# Designing a nanobody against a Nif11-like leader peptide family protein

The starting design is a nanobody set against a largely helical site on a Nif11-like leader peptide family natural product, possibly just one domain of it. All structures are computed, and every verdict on binding comes from a predicted interface score rather than an experiment.

Target: MTTQENARKFLQRLADDDAYRAQVEKDPVGCLAEYGFKLDKAKAPARVKLPSSEEIKANIDQLSERISSTSGIYVFMV

Starting nanobody: EVQLVESGGGLVQPGGSLRLSCTTSTSLSDLWETGWYRQAPGKQRELVASILINGITLYADSMKGRFTISRDNARNTVFLEMNNLTTEDTAVYYCNAVRRVRRWNFVDYWGQGTQVTVSS

Co-folded model of the target and the binder:
């Protein structure tokens, strides 16, 4: 499964599963790591804002591409 | 439109070093991400290194330790210092910039590339 497919799956789950969204808000580094997007917690952004379900659906291609690039979790950086 | 101009490529012997430069037509503080990709003949373009707007540096695993990315915001210039080069580093190196045009929308800009050739 490609990194872009993993990014899309992560985003779809984030959009469709409120419990998972809450989990991601508490531990975005750990949740993204489960999808293959590894990050040293020392480099984690100070603040993130997750897109709403509507924003994910409207922007899923752009978000998937950016998460799959070097940006990873930083696409959500405030 | 963001214009990117690379320089510093050339021919170098194995074990040698090169410093690439990329000057942007807009302030680096307006760019979400700037960095370097490379493409060897017959291969896909791959990340070398990038700097996010907040200054965090990211490296492809294979380049970590040999290559250093840096920037000079006053001169709108991003640098790639490449050390201990091998023939496997031979490629065209492209400067890349990413502008965030909306909260969730990004546009990539690419330079024309500079050739790096590592040969005896």
């Amino acid at each position: 499964m490609t990194t872009q497919e993993n990014a899309r799956k992560f985003l779809q789950r984030l959009a469709d599963d409120d419990a998972y969204r809450a989990q991601v808000e508490k531990d975005p580094v750990g949740c993204l790591a489960e999808y293959g997007f590894k990050l040293d917690k020392a480099k984690a952004p100070a603040r993130v804002k997750l897109p709403s379900s509507e924003e994910i659906k409207a922007n899923i291609d752009q978000l998937s591409e950016r998460i799959s690039s070097t940006s990873g979790i930083y696409v959500f950086m405030v | 439109e963001v214009q990117l101009v690379e320089s510093g490529g050339g021919l170098v012997q194995p074990g040698g070093s090169l410093r690439l430069s990329c000057t942007t037509s807009t302030s680096l503080s307006d760019l979400w991400e700037t960095g370097w990709y490379r493409q060897a003949p017959g291969k896909q373009r791959e990340l070398v290194a990038s700097i996010l707007i907040n200054g965090i540096t990211l490296y492809a695993d294979s380049m970590k330790g040999r290559f250093t990315i840096s920037r000079d915001n006053a001169r709108n210039t991003v640098f790639l210092e490449m050390n201990n080069l091998t023939t496997e580093d031979t490629a065209v190196y492209y400067c890349n910039a990413v502008r965030r045009v909306r909260r969730w929308n990004f546009v990539d800009y690419w330079g024309q590339g500079t050739q790096v050739t590592v040969s005896s």

Numbering is sequential along each chain, not by an antibody scheme. The binder's CDR1 and CDR2 loops lie against target Thr70, Ser71, Tyr74 and Met77, while CDR3 reaches from target Leu50 to Arg66 and Phe76. All mutations are in the binder, and each mutant is made from, and compared with, the best design so far.

1. We change asparagine 54 to methionine and tryptophan 104 to phenylalanine. Asn54 rests on target Met77; Trp104 lies against target Leu50, Pro51, Leu63 and Phe76 and hydrogen-bonds to Glu55. The modelled interface deteriorates sharply. No reliable placement emerges, so neither mutation can be singled out.

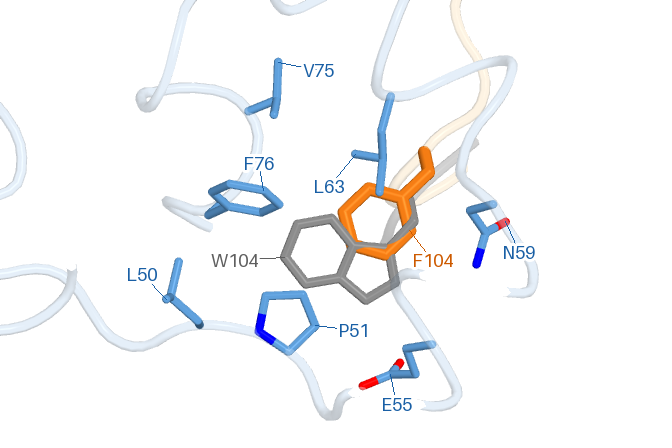
Tryptophan 104 to phenylalanine near target Pro51, Glu55 and Leu63, with the old side chain gray, the new orange and target residues blue. Throughout, dashed lines are the polar contacts of just the one model drawn; a bond that most other predictions lack is treated as absent in the text.

2. This mutant takes arginine 100 to asparagine and phenylalanine 106 to tyrosine. Arg100 grazes target Met77, and Phe106 sits on target Arg66 and Val75, its backbone bonded to Gln62. It is a poorer predicted binder. Asn100 makes no lasting contact, and Tyr106 keeps its packing but bonds to the target's Val75 backbone instead of Gln62. Contacts with target Thr70 also lapse, suggesting a shifted fit.

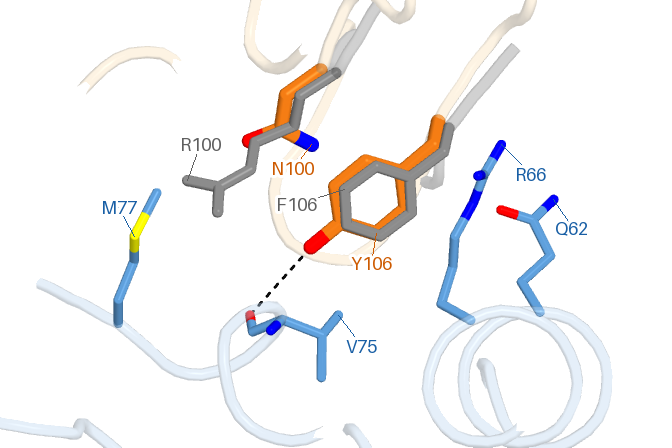
Phenylalanine 106 to tyrosine and arginine 100 to asparagine, with target Arg66, Val75 and Met77.

3. Next come tryptophan 32 to aspartate and arginine 103 to tryptophan. Trp32 leans on target Met77, and Arg103 hydrogen-bonds to the target's Phe76 backbone. The predicted loss is large, and the binder's position becomes uncertain. A charge beside a nonpolar methionine may be costly, as may losing the arginine's bond.

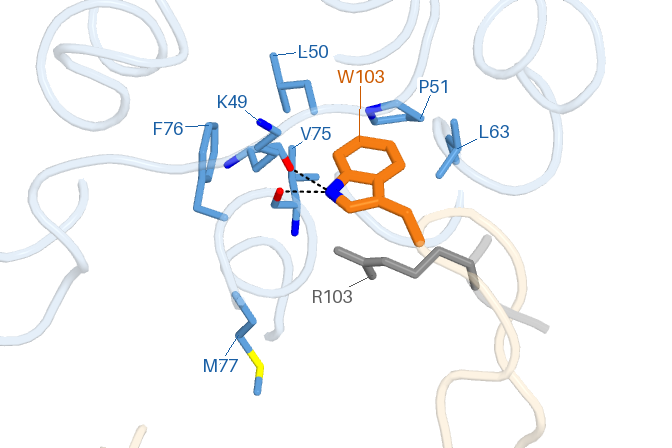
Arginine 103 to tryptophan near target Phe76 and Met77.

4. We mutate tryptophan 104 to asparagine and aspartate 108 to arginine. Trp104 covers the target's Pro51 patch, while Asp108 forms a salt bridge with target Arg66, close to Glu65. Predicted affinity is much lower, with no dependable model of the complex. Asparagine is probably too small and polar for the patch, and Arg108 would face a like charge.

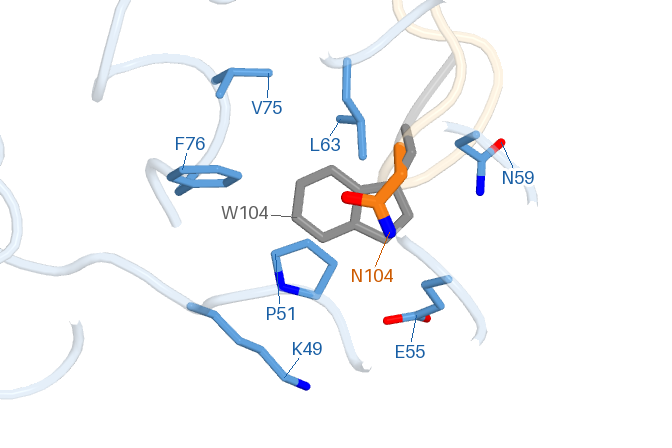
Tryptophan 104 to asparagine among target Pro51, Glu55 and Leu63.

5. Here tryptophan 104 to asparagine is paired with phenylalanine 106 to glutamine, replacing the rings on target Pro51 and Val75 respectively. The mutant is far inferior by the score and finds no settled position. Two amides probably cannot bury the nonpolar surface that the rings did.

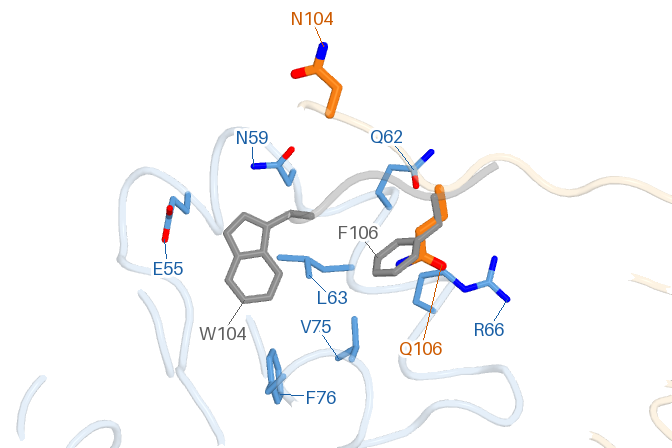
Tryptophan 104 to asparagine and phenylalanine 106 to glutamine, overlaid on the earlier pose, with target Leu63, Arg66 and Val75.

6. The mutations are threonine 34 to valine and leucine 58 to phenylalanine. Thr34 has no regular target contact, and Leu58 touches target Thr70. The modelled interface improves, and both are carried forward. Phe58 reaches target Tyr74 as well as Thr70, and binder Trp32 gains a hydrogen bond to target Ser71. The broader ring is a plausible cause, though Val34, still out of contact, could act indirectly.

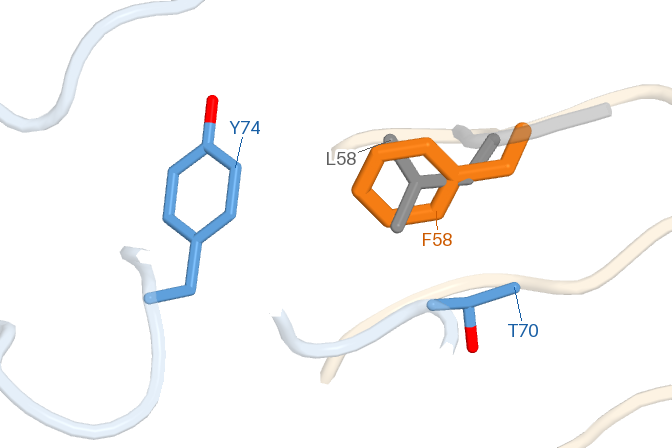
Leucine 58 to phenylalanine beside target Thr70 and Tyr74.

7. In CDR1 we change tryptophan 32 to isoleucine and glutamate 33 to arginine. Trp32 now touches target Ser71, Tyr74 and Met77, while Glu33 hydrogen-bonds to target Thr70 and Ser71. Predicted affinity is higher, making this the best design so far. Both new residues press on target Tyr74, and Arg33 bonds to Ser71 and the Thr70 backbone. Binder Phe58 trades target Tyr74 for Leu39 and Ser71. Arginine may suit this spot because its long stem packs while its tip donates hydrogen bonds.

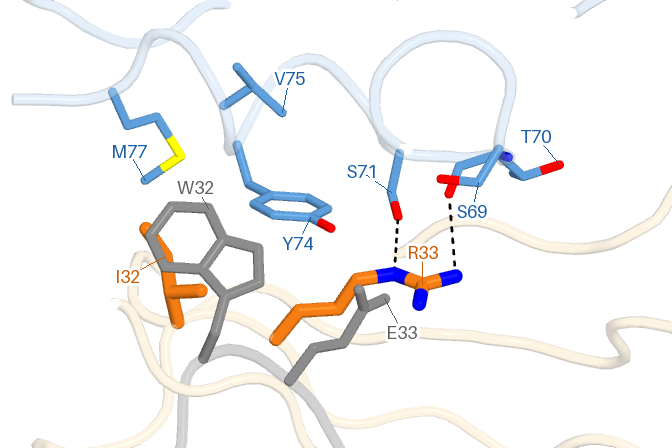
Glutamate 33 to arginine and tryptophan 32 to isoleucine, with target Thr70, Ser71 and Tyr74.

8. Now consider arginine 33 to leucine with phenylalanine 58 to asparagine. Arg33 bonds to target Thr70 and Ser71, and Phe58 covers both, along with Leu39. A large predicted loss follows. Leu33 still meets target Tyr74 but its side chain cannot hydrogen-bond, and Asn58 only skims the surface. Together they probably loosen the hold on this helix.

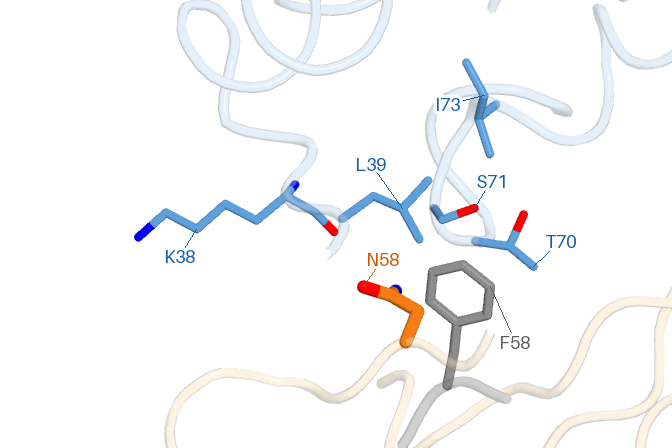
Phenylalanine 58 to asparagine near target Leu39, Thr70 and Ser71.

9. We introduce threonine 57 to aspartate and arginine 103 to glutamate. Thr57 brushes target Lys43; Arg103 lies against the like-charged target Lys49 and bonds to the Met77 backbone. Predicted affinity is essentially unchanged, and neither mutation is kept. Each acid forms a salt bridge with its neighbouring lysine, but Glu103 gives up the backbone bond and approaches target Glu55, so the effects may cancel.

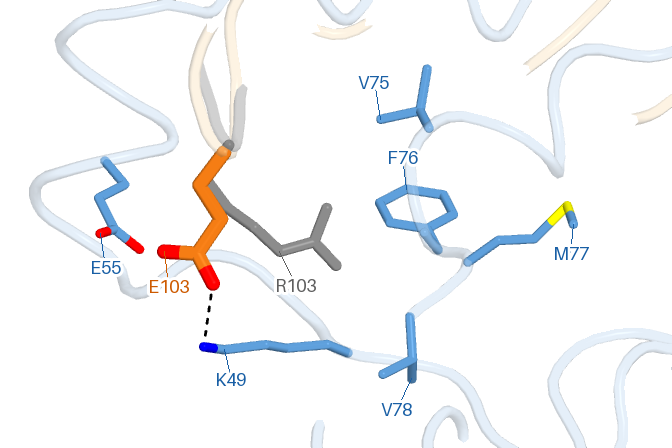
Arginine 103 to glutamate with target Lys49, Glu55 and Met77.

10. This mutant has isoleucine 53 to phenylalanine and valine 98 to histidine. Ile53 hardly reaches target Met77, and Val98 rests on target Tyr74. It is a much poorer predicted binder. Yet Phe53 settles on target Met77 and His98 hydrogen-bonds to target Arg66 and Tyr74. Binder Asn54 and Arg103 do lose target Met77, but the contacts do not clearly explain so large a drop.

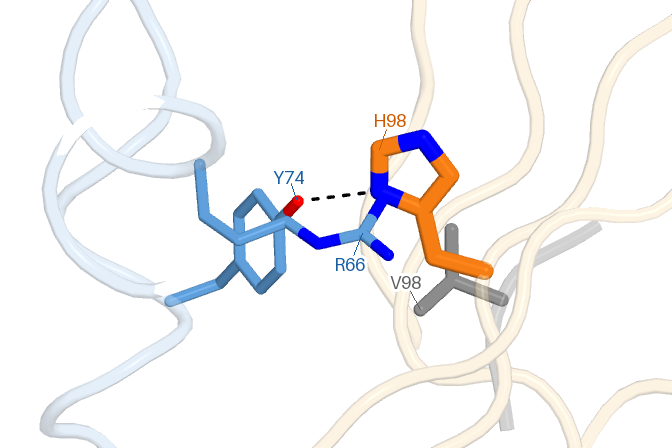
Valine 98 to histidine beside target Arg66 and Tyr74.

11. We try valine 98 to isoleucine and tryptophan 104 to methionine. Val98 touches target Tyr74, while Trp104 spans target Lys49, Leu50, Pro51, Glu55, Leu63 and Val75. The modelled interface deteriorates. Ile98 keeps its contact, but Met104 loses target Lys49, Leu50 and the hydrogen bond to Glu55. A flexible chain may cover this patch less well than a flat ring.

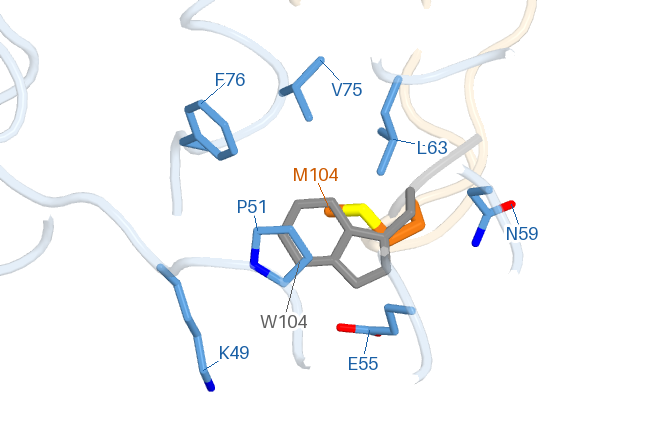
Tryptophan 104 to methionine among target Lys49, Pro51 and Glu55.

12. The next pair is arginine 103 to lysine and phenylalanine 106 to asparagine. Arg103 contacts target Lys49 and Met77; Phe106 nestles among target Arg66, Tyr74 and Val75. Predicted affinity is far lower, and no trustworthy arrangement is found. Since lysine preserves the charge, the missing ring is the likelier cause.

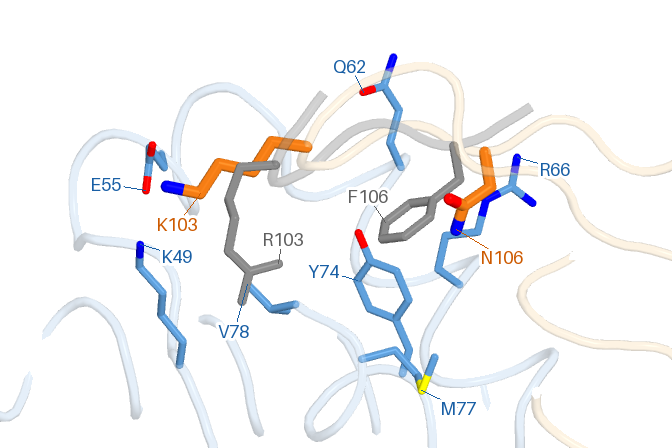
Arginine 103 to lysine and phenylalanine 106 to asparagine, with target Lys49, Arg66 and Tyr74.

13. We change phenylalanine 58 to tyrosine and phenylalanine 106 to aspartate. Phe58 lies on target Leu39, Thr70 and Ser71, and Phe106 on target Arg66, Tyr74 and Val75. By the score this mutant is greatly inferior, and its placement is unresolved. Aspartate could pair with target Arg66 but probably cannot replace the ring's packing; the tyrosine cannot be judged separately.

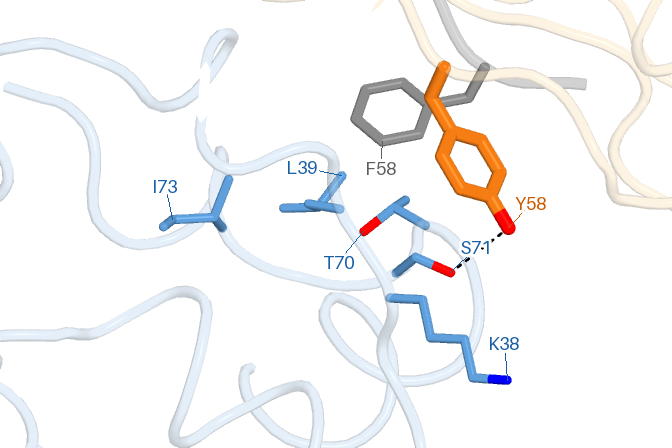
Phenylalanine 58 to tyrosine near target Leu39, Thr70 and Ser71.

14. Here the mutations are arginine 100 to methionine and phenylalanine 106 to leucine. Arg100 now hydrogen-bonds to the target's Met77 backbone, and Phe106 sits against target Arg66, Tyr74 and Val75. The predicted loss is severe, leaving no credible docking. Nonpolar character alone may not suffice at 106, although the arginine's bond is removed too.

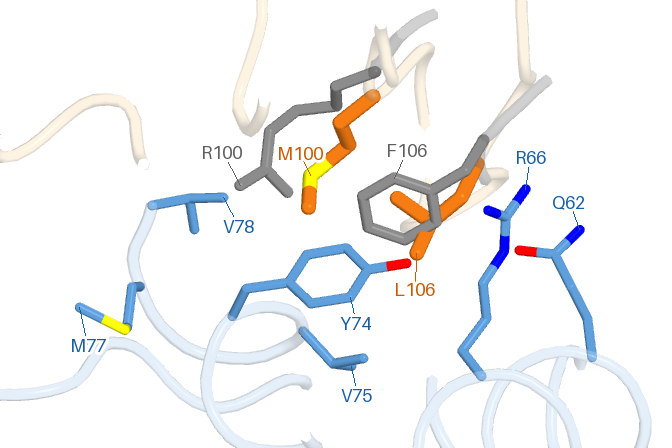
Phenylalanine 106 to leucine and arginine 100 to methionine, with target Arg66, Tyr74 and Met77.

15. We take leucine 52 to tyrosine and aspartate 108 to tryptophan. Leu52 touches target Tyr74, and Asp108 pairs with target Arg66. The modelled interface deteriorates badly, with no firm binding position. The larger rings may crowd the site, and the salt bridge can no longer form.

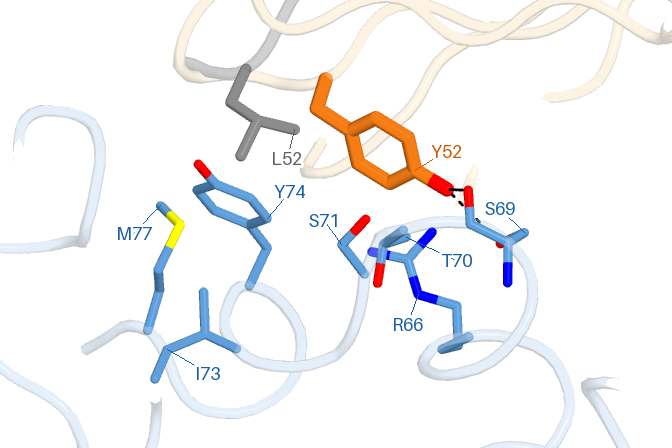
Leucine 52 to tyrosine near target Thr70, Ser71 and Tyr74.

16. This mutant combines isoleucine 53 to glycine with phenylalanine 58 to isoleucine. Ile53 grazes target Met77, while Phe58 covers target Leu39, Thr70 and Ser71. Predicted affinity is lower. Gly53 remains marginal, and Ile58 retains only target Leu39. The branched chain seems to lack the ring's reach, though glycine may also loosen the loop.

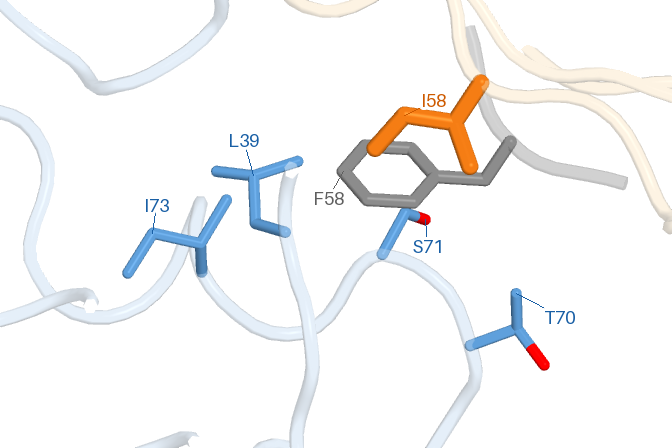
Phenylalanine 58 to isoleucine with target Leu39, Thr70 and Ser71.

17. We mutate isoleucine 56 to lysine and tryptophan 104 to glycine. Ile56 leans on target Lys43, and Trp104 fills the target's Pro51 patch. The result is a far poorer predicted binder that cannot be placed with confidence. Glycine would leave the patch bare, and the two lysines may repel.

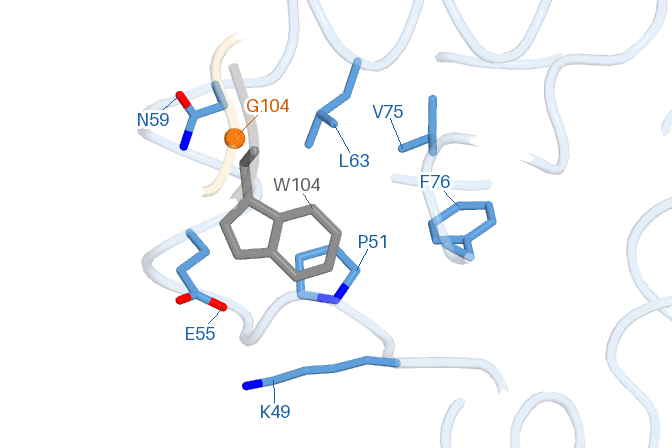
Tryptophan 104 to glycine, overlaid on the earlier pose, with target Pro51, Glu55 and Leu63.

18. We pair tryptophan 104 to phenylalanine with asparagine 105 to leucine. Trp104 covers the target's Pro51 patch and bonds to Glu55, while Asn105 hydrogen-bonds to target Asn59. There is a predicted gain, and both mutations are kept. Phe104 holds target Lys49, Leu50, Pro51 and Glu55, and Leu105 just brushes target Gln62. Both hydrogen bonds disappear, so the contacts do not explain the gain. Phe104 also appeared in mutant 1, so its effect evidently depends on the mutations around it.

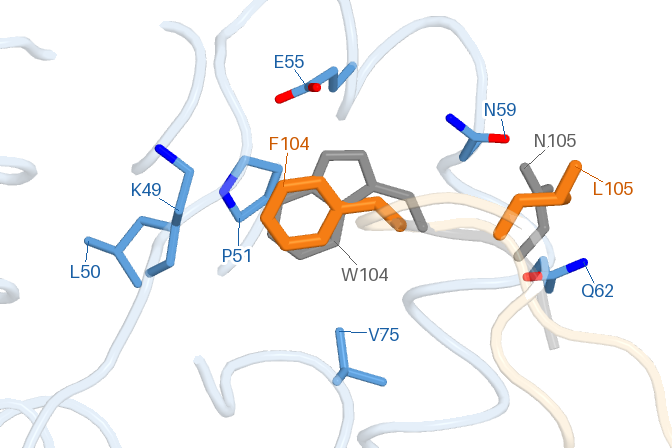
Tryptophan 104 to phenylalanine and asparagine 105 to leucine, with target Pro51, Glu55 and Gln62.

Mutant 18 is the best design overall, a far better predicted binder than the start, with a confidently modelled interface. It carries Ile32, Arg33, Val34, Phe58, Phe104 and Leu105.

Final nanobody: EVQLVESGGGLVQPGGSLRLSCTTSTSLSDLIRVGWYRQAPGKQRELVASILINGITFYADSMKGRFTISRDNARNTVFLEMNNLTTEDTAVYYCNAVRRVRRFLFVDYWGQGTQVTVSS

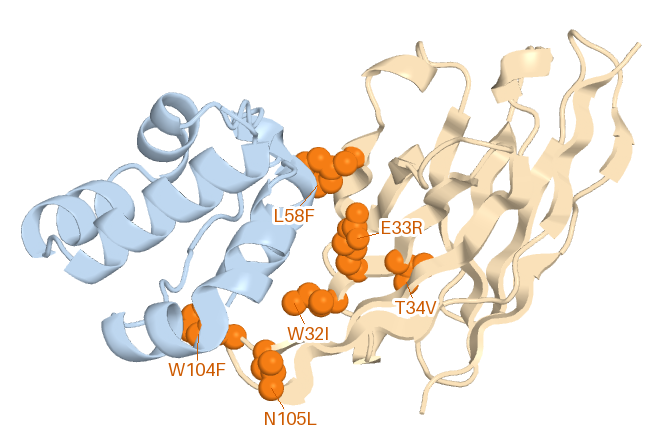
The final complex, with the target pale blue, the binder pale orange and side chains that differ from the start as orange spheres.

For this target, the predictions favor aromatic rings at three binder positions: phenylalanine at 58 over target Leu39, Thr70 and Ser71; phenylalanine or tryptophan at 104 on the Pro51 patch; and phenylalanine at 106 among target Arg66, Tyr74 and Val75. They also favor aliphatic side chains at binder 32, 52 and 98 around target Tyr74. The polar contacts to preserve run from binder Arg33 to target Ser71, Arg100 to the target's Met77 backbone, and Asp108 to target Arg66.

The predictions disfavor small, polar or aliphatic replacements for those rings, and loss of the acid at 108. Added salt bridges to the target's lysines bring no net predicted gain. Because every mutation came with a partner, each single-position preference remains an inference.